Engineer: The target is a GRAM domain-containing protein from Brassicaceae: MMKFSPSLSDAARARLAQGCKILVEGAPYRVFQREFGLLSEEKLLDSFVCYISTTSGPVTGVLYISNKRITFCSDYAIRNPSAGVPAYYKVGMELEKIRSTNSSSNVLKPSERYVHVVMQDGFEFWFMGFVSYIDAFNCLNKAR

The starting design is a 67-residue minibinder: MRLEDIRDRAIEIAEDLTGAKKFKAKVERVSEDRYLVRLERRKNGKTSILELYFDEDGNFIFMYPAN

In silico complex, binder last:
């Protein structure tokens, strides 16, 4: 079962305190290009600090929205139980293979500040704890 | 690096990120510096596929739902 954490509903506040480190470390475009590469004619629209829900709990990172895909890269490497080397969690969701995106316009209620992505073949991803949820909501609508 | 290790990492990453289980895995080398693990799952007559890419050293690069 995918795990959600009310304490990470405040991820926006905690990540705001760390937001200066992200800006100092480089432009989001350069990080996106390094971690995912650029597809033909791809333009990054924006990026957002949030967490992805996993069976092992929330994992903080950055959601990137481009004209071609939604991608997520975790802030830290995760060690799995059978694991040798820990791995940064990185997921690509091509816009053409997304069946639906569901998000709430009720930005006043933290439990409703989510982005739910359902892929054409039924895989689902949940993103929450956004630092800038209103901007993420608007960016997602523009990309679609 | 053993292909079985790459396969097992791919399964664990995919299960953690998606909550899905019972993947059928195929590992293949797709270039001099890339491995691909294709995880297939059948449910209710439908086939779902995750593609996970690894570098030549067995480090995870990213995952894509492919179907």
């Amino acid at each position: 079962m995918m795990k959600f954490s009310p304490s990470l509903s405040d991820a926006a506040r905690a990540r705001l305190a760390q937001g200066c480190k992200i800006l100092v470390e480089g432009a989001p475009y350069r990080v996106f290009q390094r971690e995912f590469g650029l597809l033909s004619e791809e333009k990054l629209l924006d990026s957002f600090v949030c967490y992805i829900s996993t069976t092992s709990g929330p994992v903080t990172g950055v959601l990137y929205i481009s004209n071609k895909r939604i991608t997520f890269c975790s802030d830290y490497a995760i060690r799995n139980p059978s694991a040798g080397v820990p791995a940064y969690y990185k997921v690509g969701m091509e816009l053409e293979k997304i069946r639906s995106t569901n998000s709430s316009s009720n930005v006043l209620k933290p439990s409703e500040r989510y982005v739910h992505v359902v892929m054409q073949d039924g895989f689902e991803f949940w993103f929450m704890g956004f630092v800038s949820y209103i901007d993420a909501f608007n960016c997602l609508n523009k990309a679609r | 690096m053993r292909l079985e290790d790459i396969r097992d990492r791919a399964i664990e990453i995919a299960e953690d990120l998606t909550g899905a289980k019972k993947f059928k895995a195929k590992v293949e080398r797709v270039s001099e510096d890339r491995y691909l693990v294709r995880l297939e799952r059948r449910k209710n007559g439908k086939t779902s596929i995750l593609e996970l890419y690894f570098d030549e050293d067995g480090n995870f690069i990213f995952m894509y739902p492919a179907n």

How does it sit?

Analyst: Its fourth strand pairs with the target's backbone at K90 and G92. Its first helix lies against the target's T54 to S56 loop and Y89, while its third strand meets the target's D121 and F123. The structures are computed, and every verdict on binding is a prediction from a modeled interface, not a measurement.

Engineer: What does F to D at position 62 do?

Analyst: Binder F62, in the fourth strand, rests against target K90. The replacement is predicted to impair binding severely, leaving no reliable pose. Aspartate could pair with lysine, but nonpolar contact probably matters more here.

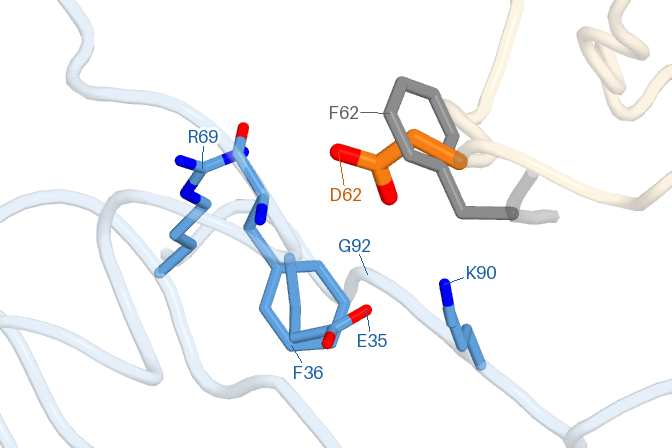
F to D at position 62 near target F36 and K90, with the old side chain gray, the new one orange and target residues blue. Each close-up shows one of several predicted models, with close polar atoms joined by dashes; the text counts only contacts that most of the models share.

Engineer: And L to F at position 50?

Analyst: L50, in the third strand, contacts target F123. Predicted affinity is far lower, and the placement becomes uncertain. The rigid ring may not fit where leucine does.

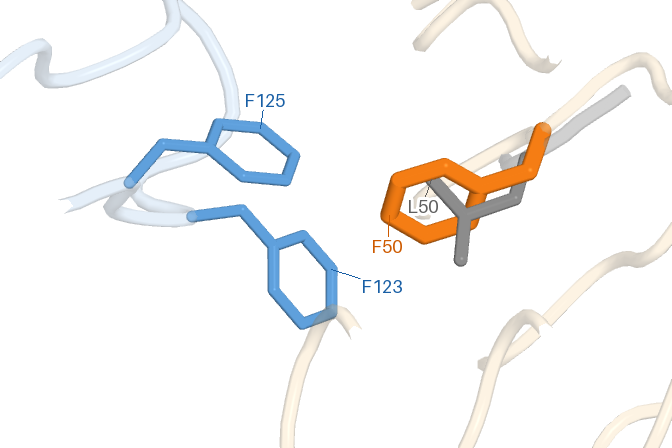
L to F at position 50, beside target F123 and F125.

Engineer: What about S to W at position 48?

Analyst: S48 hydrogen-bonds to the backbone of target D121 and touches F123. This mutant scores far below the starting design, with no dependable pose. Tryptophan removes the hydroxyl and likely crowds the target's loop.

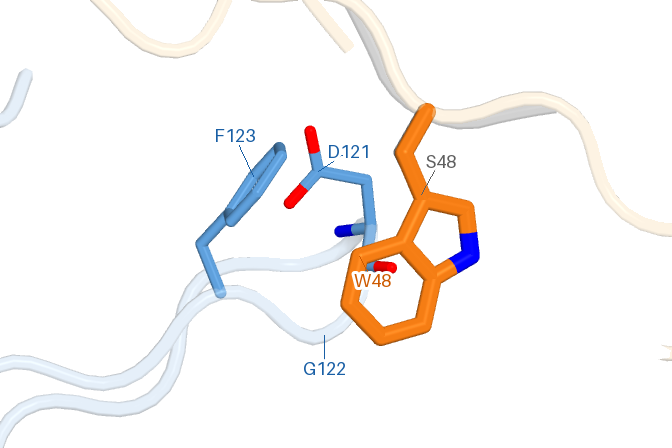
S to W at position 48, near target D121 and F123.

Engineer: Suppose we combine R to M at position 9, F to Y at position 60 and Y to K at position 64.

Analyst: R9 grazes target G84 and V85, F60 touches target A87, and Y64 contacts target G92 and E94 and hydrogen-bonds to R69. The combination is expected to hurt badly. No clear pose emerges, and no single replacement can be blamed.

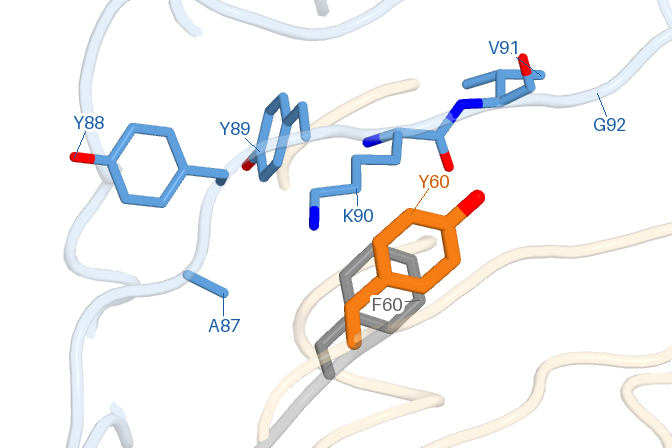
F to Y at position 60, near target A87, Y89 and K90.

Engineer: How about F to L at position 62?

Analyst: Again, the ring lies against target K90. Leucine is predicted to improve binding, so this becomes the working design. L62 keeps that contact, and binder I61 gains a backbone hydrogen bond to K90. A smaller hydrophobic side chain may let the strands settle together.

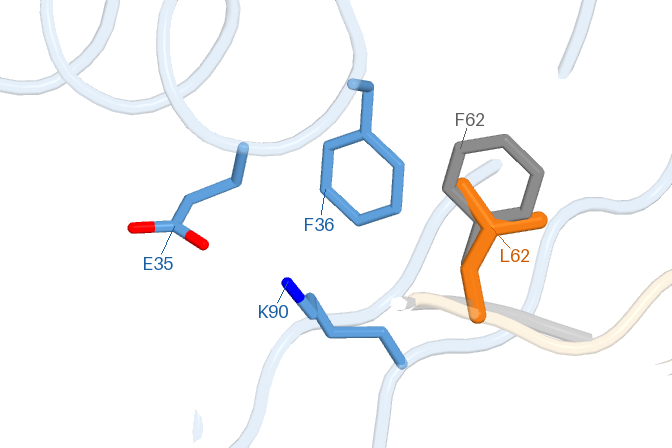
F to L at position 62, beside target F36 and K90.

Engineer: On that background, take L to A at position 17, A to N at position 20 and M to Q at position 63.

Analyst: L17 contacts target Y89 and V91, and A20 brushes target F123. M63 makes the strand pairing and covers target V91 and F125. Predicted affinity is much lower, with no trustworthy pose. Lost hydrophobic cover around V91 is a plausible cause.

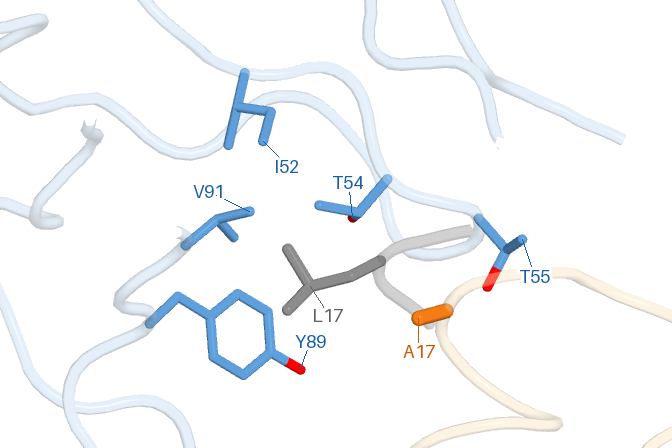
L to A at position 17, near target Y89 and V91.

Engineer: What of E to M at position 15, D to I at position 16 and N to P at position 67?

Analyst: E15 skims target T55, D16 hydrogen-bonds to target T54, T55, S56 and Y89, and N67's backbone bonds to target D121. The mutant scores far below the working design and cannot be placed reliably. I suspect isoleucine, which cannot make D16's side-chain bonds, though the others may contribute.

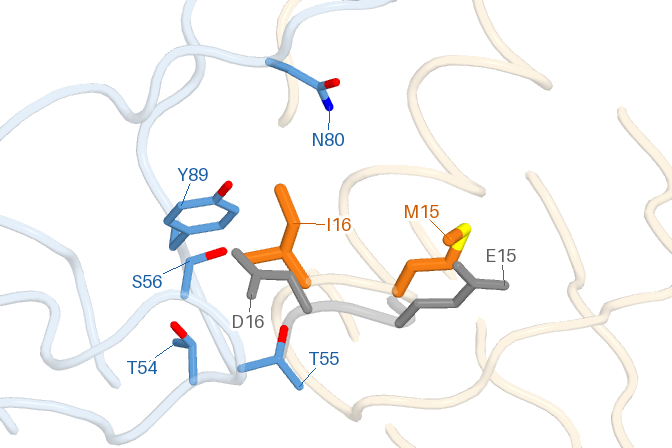
D to I at position 16 and E to M at position 15, near target T54, T55 and S56.

Engineer: And R to S at position 9?

Analyst: In the working design, R9 touches target A83. Predicted affinity is about the same, so R9 stays. Serine keeps that contact and adds hydrogen bonds to target N80, suggesting that the long, charged side chain is dispensable.

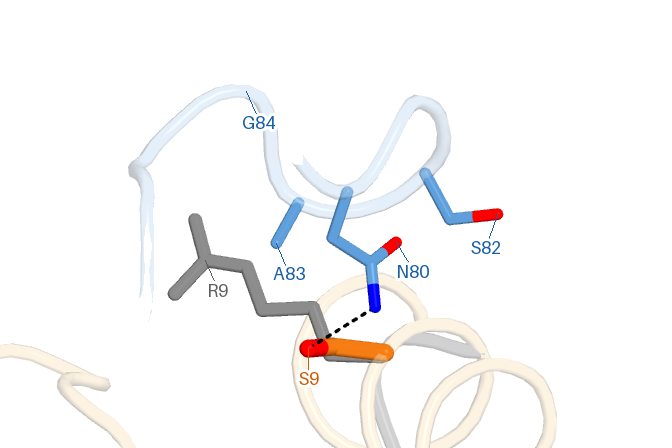
R to S at position 9, near target N80 and A83.

Engineer: Consider M to Y at position 63, Y to Q at position 64 and P to H at position 65.

Analyst: M63 covers target V91 and F125, Y64 meets target R69, G92 and E94, and P65 rests on target M119 and F125. Together they are predicted to impair binding greatly, and the pose is unresolved. Bulkier rings may crowd the patch around F125.

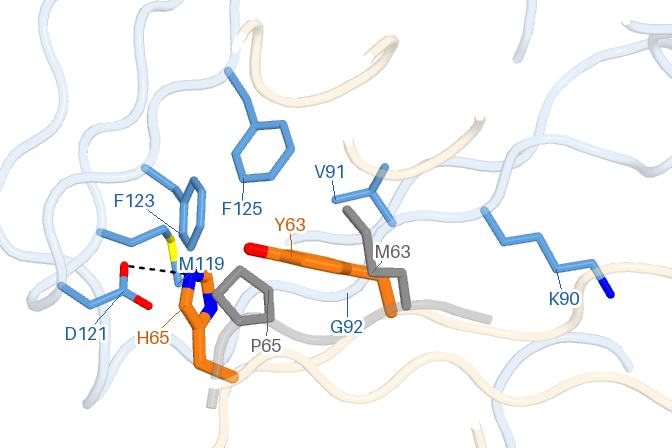
M to Y at position 63 and P to H at position 65, near target V91, M119 and F125.

Engineer: What about E to A at position 15, T to V at position 18 and L to G at position 62?

Analyst: E15 hardly reaches target T55, T18 contacts target F123 and F125, and L62 lies against target K90. Predicted affinity is far lower, without a credible pose. Glycine removes packing and could loosen the strand, but its effect is not isolated.

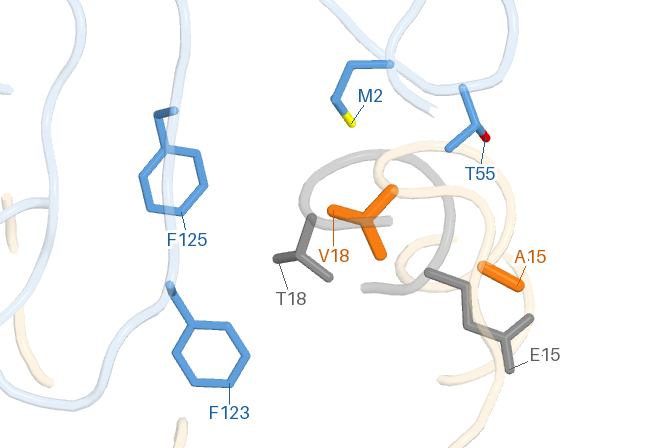
T to V at position 18 and E to A at position 15, near target T55, F123 and F125.

Engineer: And E to L at position 12?

Analyst: E12 touches target N80, P81 and S82, hydrogen-bonding to the last. The mutant scores level with the working design and is not kept. Leucine still contacts N80 and S82, and binder R9 picks up target V85. The lost hydrogen bonds appear expendable.

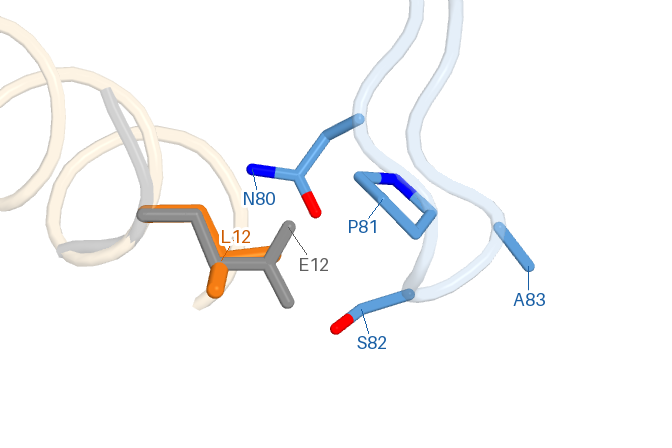
E to L at position 12, beside target N80, P81 and S82.

Engineer: Take L to Y at position 50, F to W at position 60 and M to N at position 63.

Analyst: L50 touches target F123, F60 target A87, and M63 target V91 and F125. These are expected to hurt greatly, and no firm pose appears. The earlier ring at position 50 makes tyrosine a suspect, as is putting polar asparagine on a hydrophobic patch.

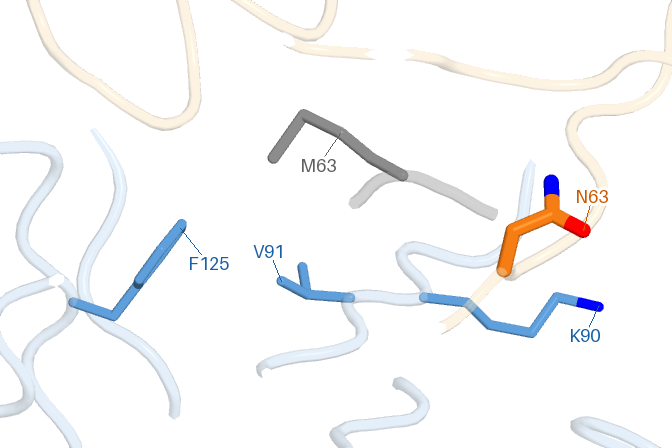
M to N at position 63, near target K90, V91 and F125.

Engineer: How about E to D at position 15, S to E at position 48 and N to E at position 67?

Analyst: E15 grazes target T55, while S48 and N67 both hydrogen-bond to target D121. This scores far below the working design, with its placement in doubt. The new glutamates may repel the acidic D121.

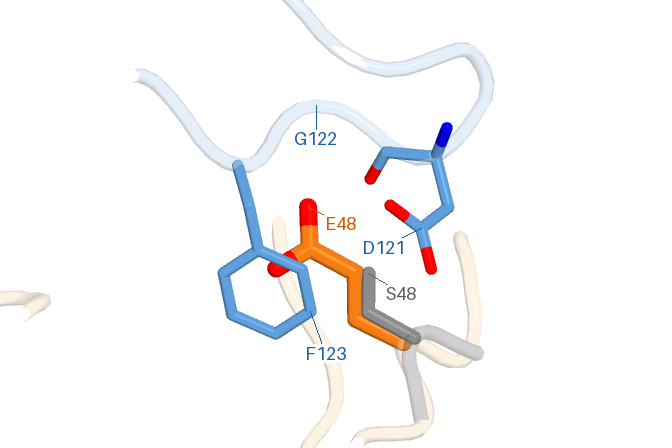
S to E at position 48, near target D121 and F123.

Engineer: What does D to E at position 16 do?

Analyst: D16 bonds to the target's T54 to S56 loop and Y89. Predicted affinity is lower. Glutamate keeps the bonds to T55 and S56 but loses T54 and Y89. With the charge unchanged, the extra length probably misplaces the carboxylate.

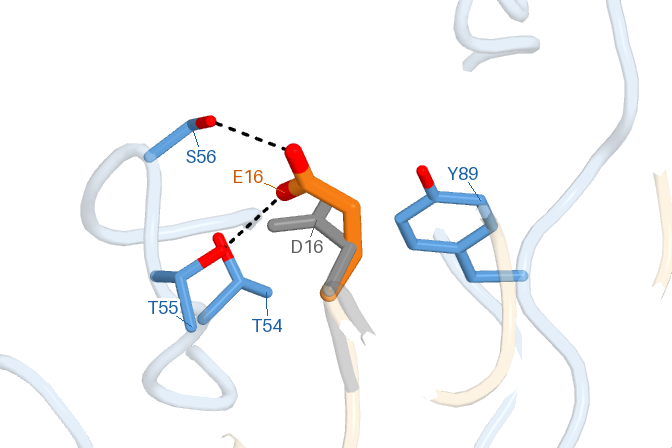
D to E at position 16, near target T54, T55, S56 and Y89.

Engineer: And L to I at position 17?

Analyst: L17 lies on target Y89 and V91. Predicted binding is essentially unchanged, so leucine stays. Isoleucine keeps both contacts and reaches target F125, apparently without benefit.

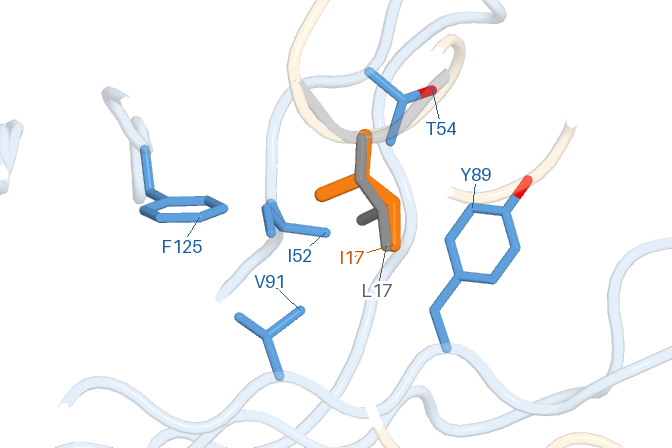
L to I at position 17, near target Y89, V91 and F125.

Engineer: What about I to W at position 49?

Analyst: I49 hydrogen-bonds to target D121 through its backbone. The replacement is expected to hurt sharply. That bond disappears, and tryptophan only brushes D121 and F123. Its bulk may shift the strand.

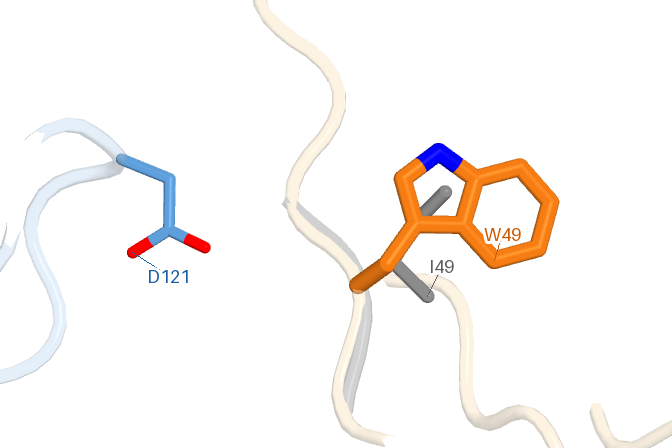
I to W at position 49, near target D121.

Engineer: And L to M at position 17?

Analyst: Leucine's partners are again target Y89 and V91. The mutant scores on a par with the working design, which stays. Methionine keeps both contacts, so this spot seems to accept similarly sized hydrophobic side chains.

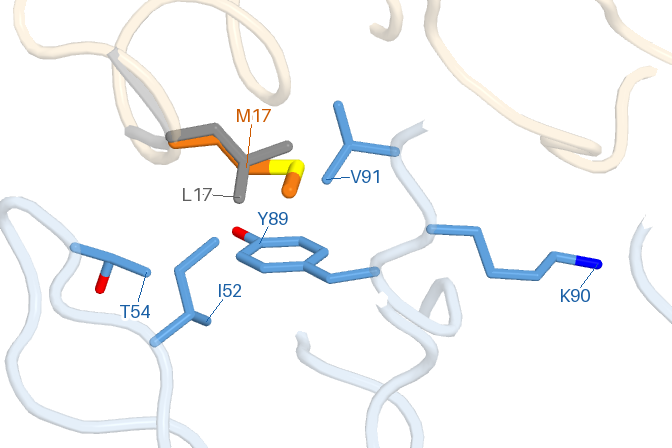
L to M at position 17, near target Y89 and V91.

Engineer: Consider E to A at position 12, I to L at position 61 and Y to E at position 64.

Analyst: E12 bonds to target S82, I61's backbone to target K90, and Y64 to target R69 while touching G92 and E94. The set is predicted to improve binding and becomes the working design. A12 makes a backbone bond to target N80 and contacts S82 and A83. L61 only skims K90, and E64 touches G92 but sits near the like-charged E94. Binder R9 gains target V85, and binder F60 gains target Y89 and K90. That added packing might outweigh the lost bonds, but no replacement can be credited alone.

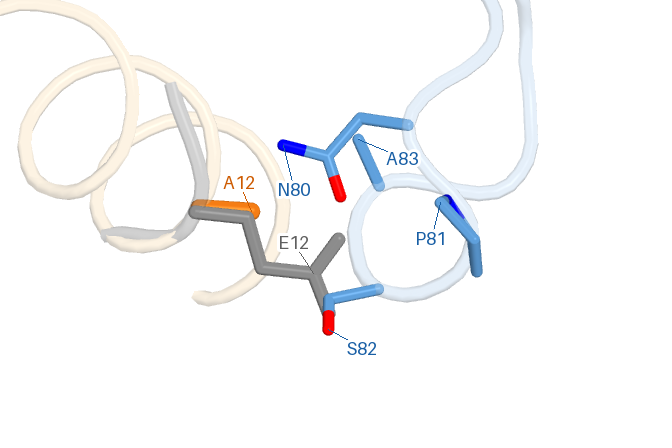
E to A at position 12, beside target N80, S82 and A83.

Engineer: Which design is best overall?

Analyst: That one, carrying A12, L61, L62 and E64. It scores far above the start, with a confidently predicted interface.

Its sequence is: MRLEDIRDRAIAIAEDLTGAKKFKAKVERVSEDRYLVRLERRKNGKTSILELYFDEDGNFLLMEPAN

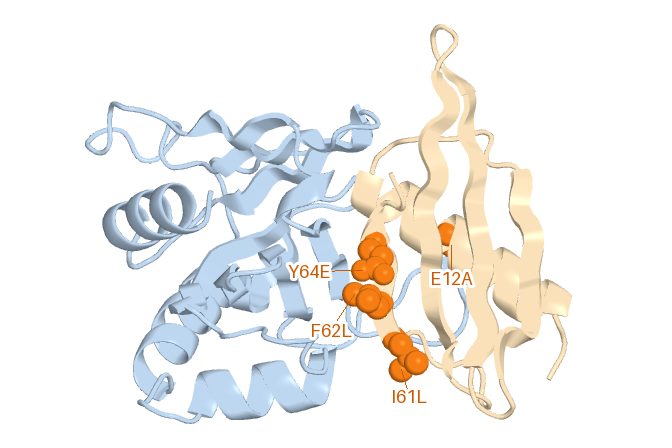
The final complex, with the target pale blue, the binder pale orange and side chains that differ from the start as orange spheres.

Engineer: So what does this target want from a binder?

Analyst: The predictions favor a strand paired with target K90 and G92, with leucine at position 62 rather than phenylalanine or aspartate. They favor aspartate at 16 for the target's T54 to S56 loop, and a medium hydrophobic residue at 17 against target Y89 and V91. Binder T18, L50, M63 and P65 cover the patch around target F123 and F125, while small, polar S48 meets target D121. M63 looks worth keeping, though it only changes in combinations. Positions 9 and 12 appear tolerant. The predictions argue against bulky aromatics at 48 to 50 and, less certainly, against added negative charge near target D121.